Side-chain changes in a nanobody modelled against a Malikia spinosa protein

Target, a PD(D/E)XK endonuclease domain-containing protein from Malikia spinosa, or possibly one domain of it: MMADTVSAIRESSMIKSGALGELAAMKHFLSLGYEAYTAVTDSSTYDIILAKDGQLLRVEVKTTAARSRNNKGWVVHLKRVRPNKTQNKIHPFDSSRIDLLAVYITPLDRVVIFEARNLQQRSTLSILDGQLATLS

Starting binder, a 118-residue nanobody (VHH): EVQLVESGGGLVQPGGSLRLSCTASGMRIGLYTIGWYRQAPGNQRELAATISPDGSTTYADSVKGRFTISRDKNTVYLQMNSLKPEDTAVYYCHLTGSVIFNGQSEYWGQGTQVTVSS

The predicted pose of the binder on its target:
């Protein structure tokens, strides 16, 4: 049916947070000289497709405002673990479907990029304050 | 394993040319700002040239017009023309940017010696 006019609603705080992360990531990649594309419908296969020099890159975006336990950096949860009745509980991050993970750190208004192939089977990711200081 | 490998250094007479190469294995260099730094004996390491992911370049004043940085796929080049004795240094390839890979936010090569002497 005609759900195309489903308003790009910013009413839910979760929708707003996700949209802000995607926009920040797109802005970041544009500044690096990439073309950036997002789906007309939210299929959730990929958040962003990048193009440059005949290459396409598949990007997933995550947002975080969570500090690490030791307060030395930021933490991103890649996959929820549900130790439920099924006992089939660990759903690690499947990095094979994407090329890049972009993390938007909302309090800093910063985007950090990870090569996804180094994230296989990870459930969490840390971005240390010292690492942020060396990034440009 | 991830490594940056420089090549193309050597001994050359004043006025000569060399072409340095930096090849990265295990990473996509197109996401990084790539720089050539140099260090002469007794001096601090200094930036000679950069190329950004969008293709824009910068050069130190001391090398402008003589050096050209370029990128082709996963290799970065530094074409050095009209070489002078003061260009004698170890030249290092450097990658940085907004990318964390293998827990690291920047990478350095091992260096390649360039010697300009009559």
């Amino acid at each position: 049916m005609m759900a195309d006019t489903v308003s790009a609603i910013r009413e839910s705080s979760m929708i707003k947070s996700g949209a802000l992360g995607e926009l920040a990531a797109m802005k970041h990649f544009l500044s690096l000289g990439y073309e950036a594309y997002t789906a007309v419908t939210d299929s959730s296969t990929y958040d962003i497709i990048l193009a440059k020099d005949g290459q396409l890159l598949r990007v997933e975006v995550k947002t975080t405002a969570a500090r690490s336990r030791n307060n030395k950096g930021w933490v991103v949860h890649l996959k929820r673990v549900r130790p439920n009745k099924t006992q089939n509980k660990i759903h690690p991050f499947d990095s094979s479907r994407i090329d890049l993970l972009a993390v938007y750190i909302t309090p800093l208004d910063r985007v950090v990029i990870f090569e996804a192939r180094n994230l296989q089977q990870r459930s969490t990711l840390s971005i240390l304050d010292g690492q942020l200081a060396t990034l440009s | 394993e991830v490594q940056l490998v420089e090549s193309g250094g050597g001994l050359v007479q004043p006025g000569g040319s060399l072409r340095l190469s930096c090849t990265a294995s295990g990473m996509r260099i197109g996401l990084y700002t790539i720089g050539w730094y140099r260090q002469a004996p007794g001096n601090q390491r200094e930036l000679a040239a950069t190329i950004s992911p969008d293709g824009s370049t910068t050069y130190a004043d001391s090398v402008k017009g003589r050096f050209t940085i370029s990128r082709d796929k996963n290799t970065v080049y530094l074409q050095m023309n009209s070489l002078k004795p003061e260009d004698t240094a170890v030249y290092y390839c450097h990658l940085t940017g907004s990318v964390i890979f293998n827990g690291q936010s920047e990478y350095w090569g091992q260096g390649t010696q360039v010697t300009v002497s009559s």

The site spans target strand residues K52, Q55, L57, L100 and V111 to E115, helical residues including H28, L32, Q131 and T134, and loop residues including Y34, D99, R117, N118, L135 and S136. The starting binder's CDR3 pairs its backbone with target I113, while CDR1 lies by target Y34 and L57, and CDR2 by target L32 and K52. Residues are numbered sequentially along each chain, not by an antibody scheme. Every structure and binding outcome here is computed, and none comes from experiment.

The predicted grip on the target loosens greatly with I100->Y in CDR3. The isoleucine rests against target V112, F114, Q131 and L135, and its backbone hydrogen-bonds to I113. The mutant cannot be placed reliably, so its contacts are unknown, but a long, rigid ring with a polar tip probably fits this largely hydrophobic patch poorly. The starting design is kept.

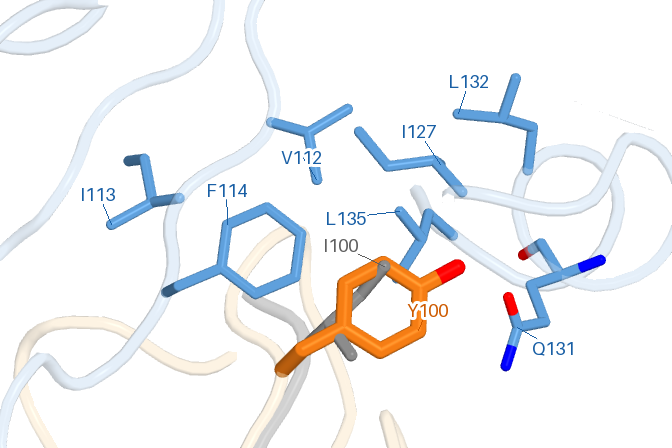
I100->Y near target V112, F114, Q131 and L135, with the old side chain in gray, the new one in orange and target residues in blue. Each close-up shows one of several predicted models, with close polar atoms joined by dashes; the text goes by what most predictions agree on, which may be fewer bonds.

Computed affinity with S98->N in CDR3 improves over the starting design. Serine hydrogen-bonds to target H28 and pairs with the I113 backbone. Asparagine preserves both interactions, leans against H28 and adds a hydrogen bond to the V111 backbone, so the longer amide appears to bridge helix and strand. Binder I100 also gains a backbone bond to target E115, although it loses Q131, and binder S105 loses T134 and L135. This mutant becomes the best design so far.

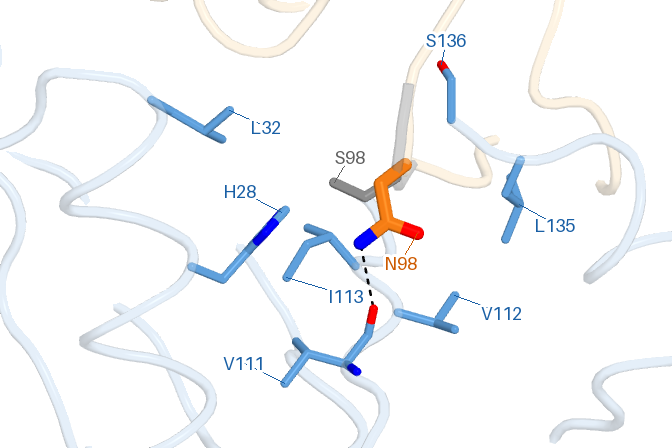
S98->N with target H28, V111 and I113.

Modelled binding strength for G103->S in CDR3 seems far lower than for the best design so far. The glycine backbone hydrogen-bonds to target Q131, whereas the mutant has no dependable bound structure. The loop may need a backbone shape that glycine adopts more easily than other residues, and glycine stays.

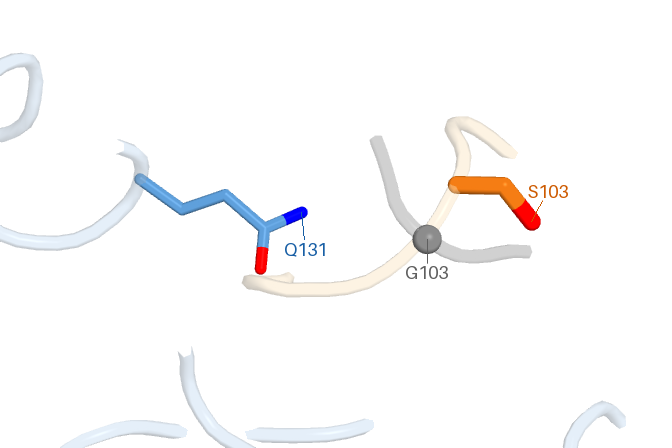
G103->S beside target Q131.

With V99->W in CDR3, the grip is expected to slacken sharply. Valine lies against target I113, between the binder residues that pair with that strand. The tryptophan mutant's placement is uncertain, but its bulk could plausibly hold the two backbones apart. The change is dropped.

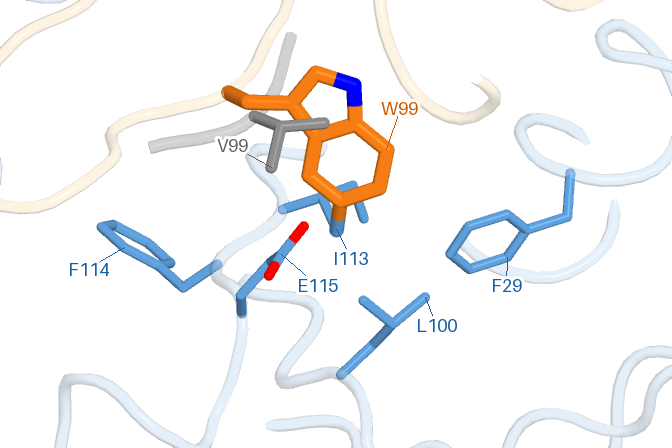
V99->W near target F29, L100, I113 and E115.

Predicted affinity with G97->L in CDR3 shows a large decline from the best design so far. Glycine makes a backbone-to-backbone hydrogen bond with S136, the last residue of the target chain shown. No trustworthy complex emerges for leucine, which may have no room at such a close approach. Glycine is retained.

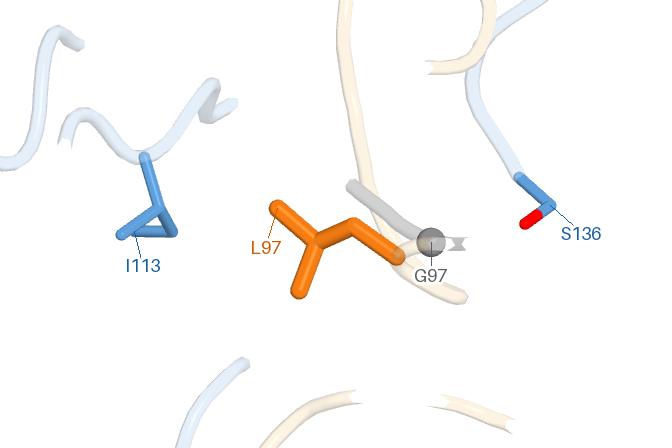
G97->L, laid onto the earlier design's pose, with target I113 and S136.

Computed binding strength for N102->D in CDR3 seems lower than for the best design so far. Asparagine hydrogen-bonds to target N118, while aspartate only grazes it. The two are similar in size, but aspartate is charged and its side chain cannot donate a hydrogen bond, which may account for the loss. Asparagine stays.

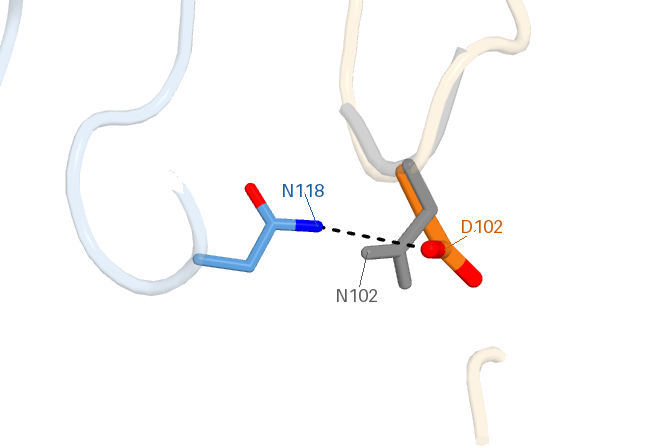
N102->D beside target N118.

The modelled grip of the G97->I mutant is much looser. As with leucine, the complex is too uncertain to show what becomes of the backbone bond to target S136. Both results suggest that a bulky aliphatic side chain is unsuitable here wherever it branches, though they say nothing about small ones. The change is discarded.

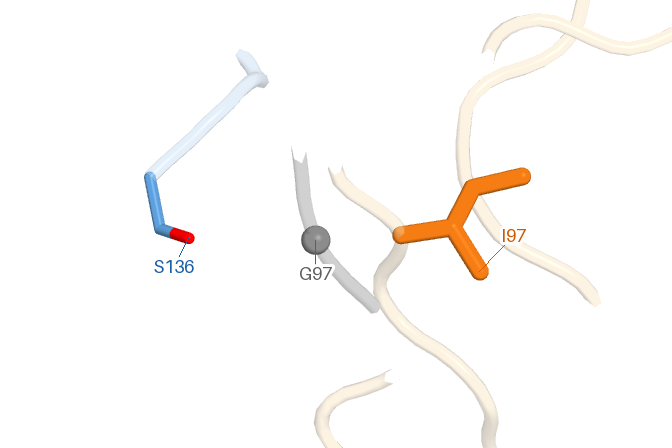
G97->I beside target S136.

Expected affinity with N98->M falls far below that of the best design so far. Methionine cannot reproduce the asparagine side chain's hydrogen bonds to target H28 and the V111 backbone, and the mutant finds no convincing position on the target. The spot seems to call for a compact polar group, so asparagine remains.

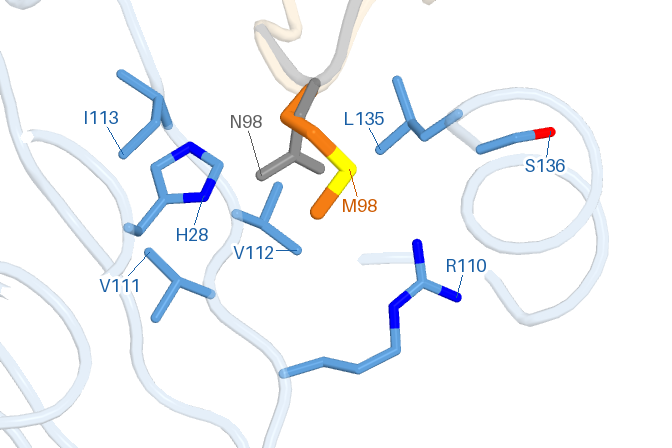
N98->M near target H28, V111 and I113.

Predicted binding for P53->R in CDR2 seems weaker than for the best design so far. Proline touches target L32, and its backbone hydrogen-bonds to K52. Arginine keeps L32 and reaches the S136 backbone, but the K52 bond disappears, as does the bond from binder N98 to target H28. New contacts from binder N98 and S105 to target S136 and L135, respectively, apparently do not compensate. Proline is kept.

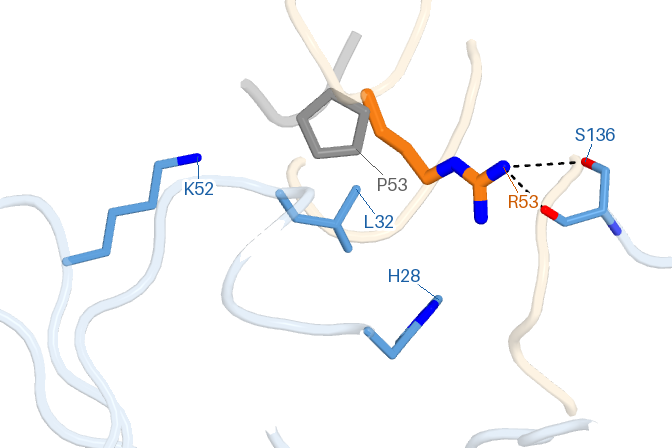
P53->R with target H28, L32, K52 and S136.

The computed grip tightens with D54->A in CDR2. In the best design so far, aspartate merely brushes target S31, L32, G33 and K52. Alanine settles against L32 and forms a backbone-to-backbone hydrogen bond with it. A small neutral group probably sits beside this leucine more easily than a carboxylate with no firm partner. The mutant is the new best design so far, carrying S98->N + D54->A.

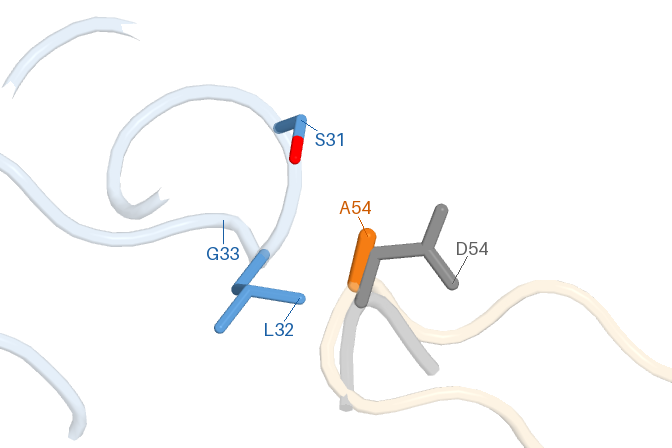
D54->A beside target S31, L32 and G33.

Modelled affinity with G30->Y in CDR1 declines steeply from the best design so far. The glycine backbone hydrogen-bonds to target K52, whereas tyrosine loses that bond and only skims Y34, Q55 and L57. Binder L31 also leaves target Y34, and binder A54 and G97 lose backbone bonds to target L32 and S136. Losses across all the CDRs suggest that the ring shifts the binder without finding a pocket. Glycine stays.

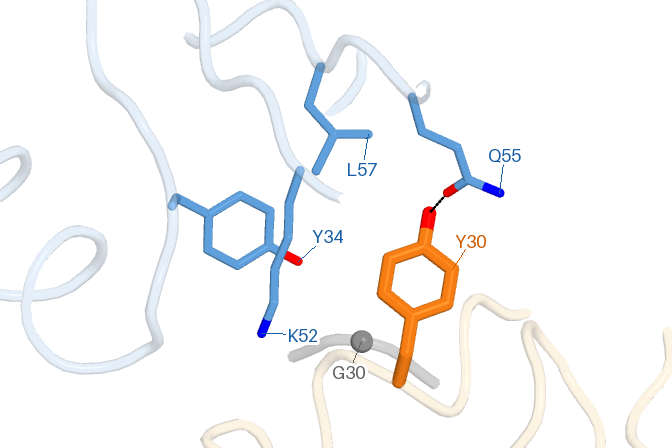
G30->Y near target Y34, K52, Q55 and L57.

Predicted binding strength for R28->H in CDR1 seems higher than for the best design so far. Arginine forms salt bridges with target D99 and E115 in the starting model, but by this stage it only rests on L57. Histidine lies against both L57 and D99 and hydrogen-bonds to E115 through its side chain and backbone. Binder Y32 gains a hydrogen bond to target E115, binder V99 touches the same residue, and framework R71 forms a salt bridge with target D53. The shorter ring appears to allow a closer fit around E115, outweighing lost contacts from binder G26, A54 and G97 to target R117, L32 and S136, respectively. The best design so far now carries S98->N + D54->A + R28->H.

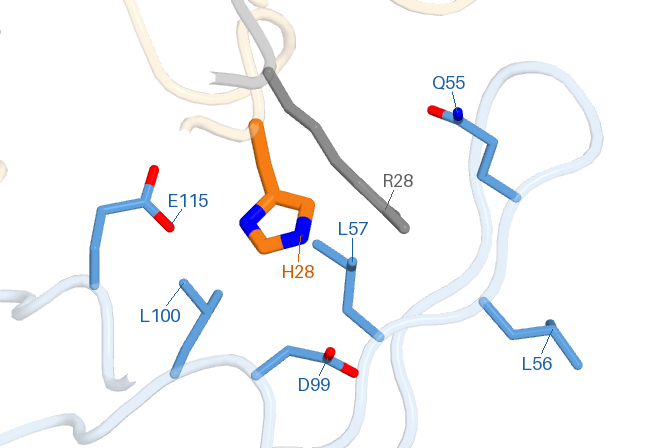
R28->H with target L57, D99 and E115.

The grip is predicted to loosen greatly with N98->E. Glutamate keeps the backbone pairing with target I113 and touches L135, but gives up target H28 and V111, while binder G97 loses its backbone bond to target S136. A longer, charged side chain that cannot donate to a backbone carbonyl seems a poor substitute for the amide. The change is not kept.

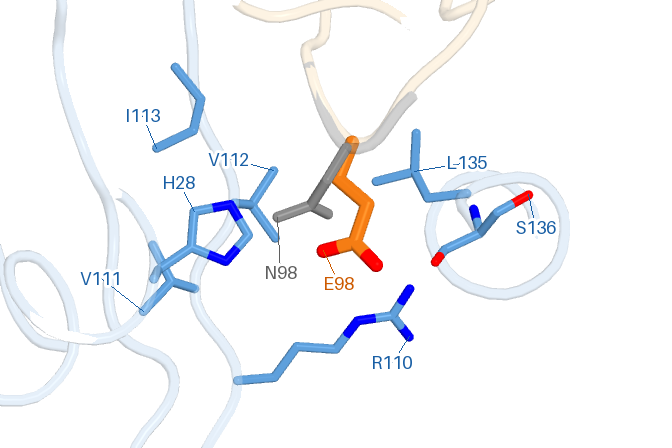
N98->E near target H28, V111, I113 and L135.

Computed affinity with S105->R in CDR3 declines from the best design so far. In that design, serine again hydrogen-bonds to target T134 and touches L135. Arginine lies along T134 and bonds to its backbone, but leaves L135. The framework gains contacts with target D53, yet binder N98 loses target H28 and binder G97 loses its backbone bond to S136. The long side chain may unseat the start of CDR3, and serine is retained.

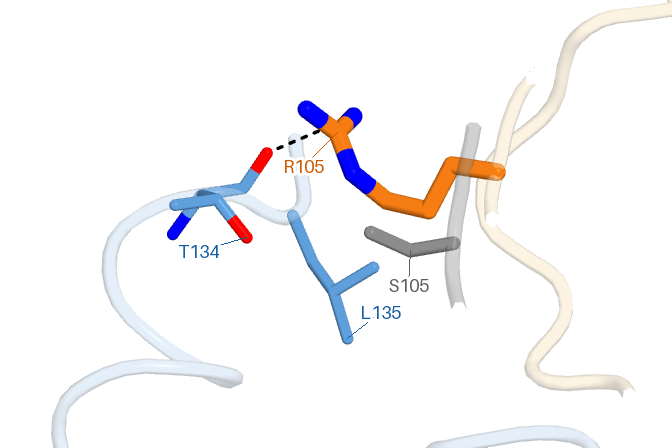
S105->R with target T134 and L135.

Expected binding strength for M27->Y in CDR1 seems about level with the best design so far. Both side chains make only marginal contact with target E115, consistent with a peripheral position. Binder V99 and F101 lose contacts with target E115 and N118, respectively, at no evident cost. Methionine stays.

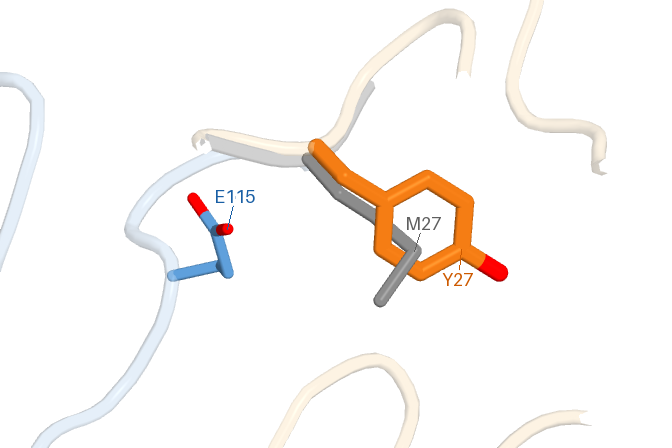
M27->Y beside target E115.

The modelled grip loosens with N98->S, which restores the starting residue. Serine still hydrogen-bonds to target H28 and pairs with I113, but no longer leans on H28 or reaches the V111 backbone. Binder H28 also loses contact with target D99. The reversal supports the value of asparagine's extra reach, and asparagine is kept.

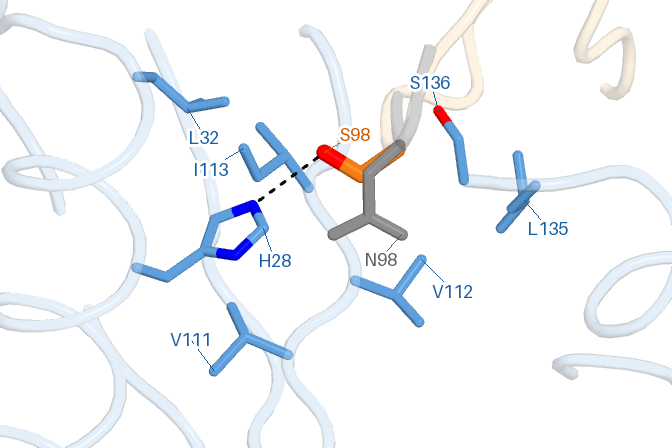
N98->S with target H28, V111 and I113.

The best design overall carries R28->H + D54->A + S98->N. It is predicted to bind far better than the starting design, and its interface is modelled with confidence.

Final sequence: EVQLVESGGGLVQPGGSLRLSCTASGMHIGLYTIGWYRQAPGNQRELAATISPAGSTTYADSVKGRFTISRDKNTVYLQMNSLKPEDTAVYYCHLTGNVIFNGQSEYWGQGTQVTVSS

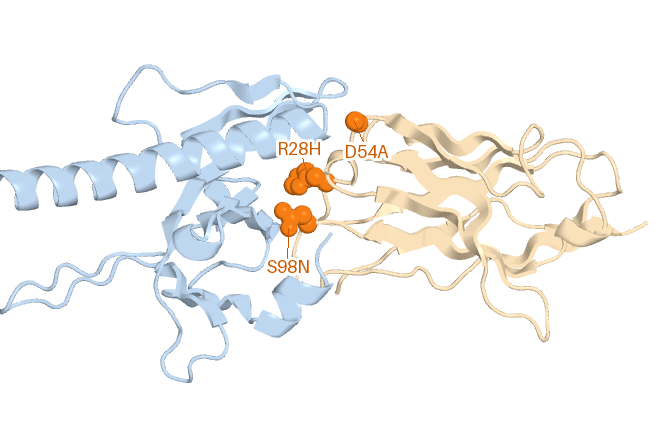
The whole final complex, with the target in pale blue, the binder in pale orange and side chains that differ from the start as orange spheres.

Against this target, the predictions favor a CDR3 that pairs closely with the strand from V111 to E115. Binder position 98 does best with asparagine, whose amide links target H28 to the V111 backbone. Serine does less well, and methionine and glutamate far worse. Compact hydrophobic side chains suit binder positions 99 and 100, with valine against target I113 and isoleucine against V112, F114 and L135. Binder F101, never varied, covers target E115, R117 and N118, while neutral polar N102 and S105 bond to target N118 and T134.

Outside CDR3, the models prefer histidine at binder position 28 to engage target E115, proline at 53 against target L32, and alanine over aspartate at 54, although the alanine's direct contacts do not persist in the final model. They favor keeping the binder's glycines at 30, 97 and 103, and avoiding large aromatic rings at 30, 99 and 100, acidic side chains at 54, 98 and 102, and arginine at 53 and 105.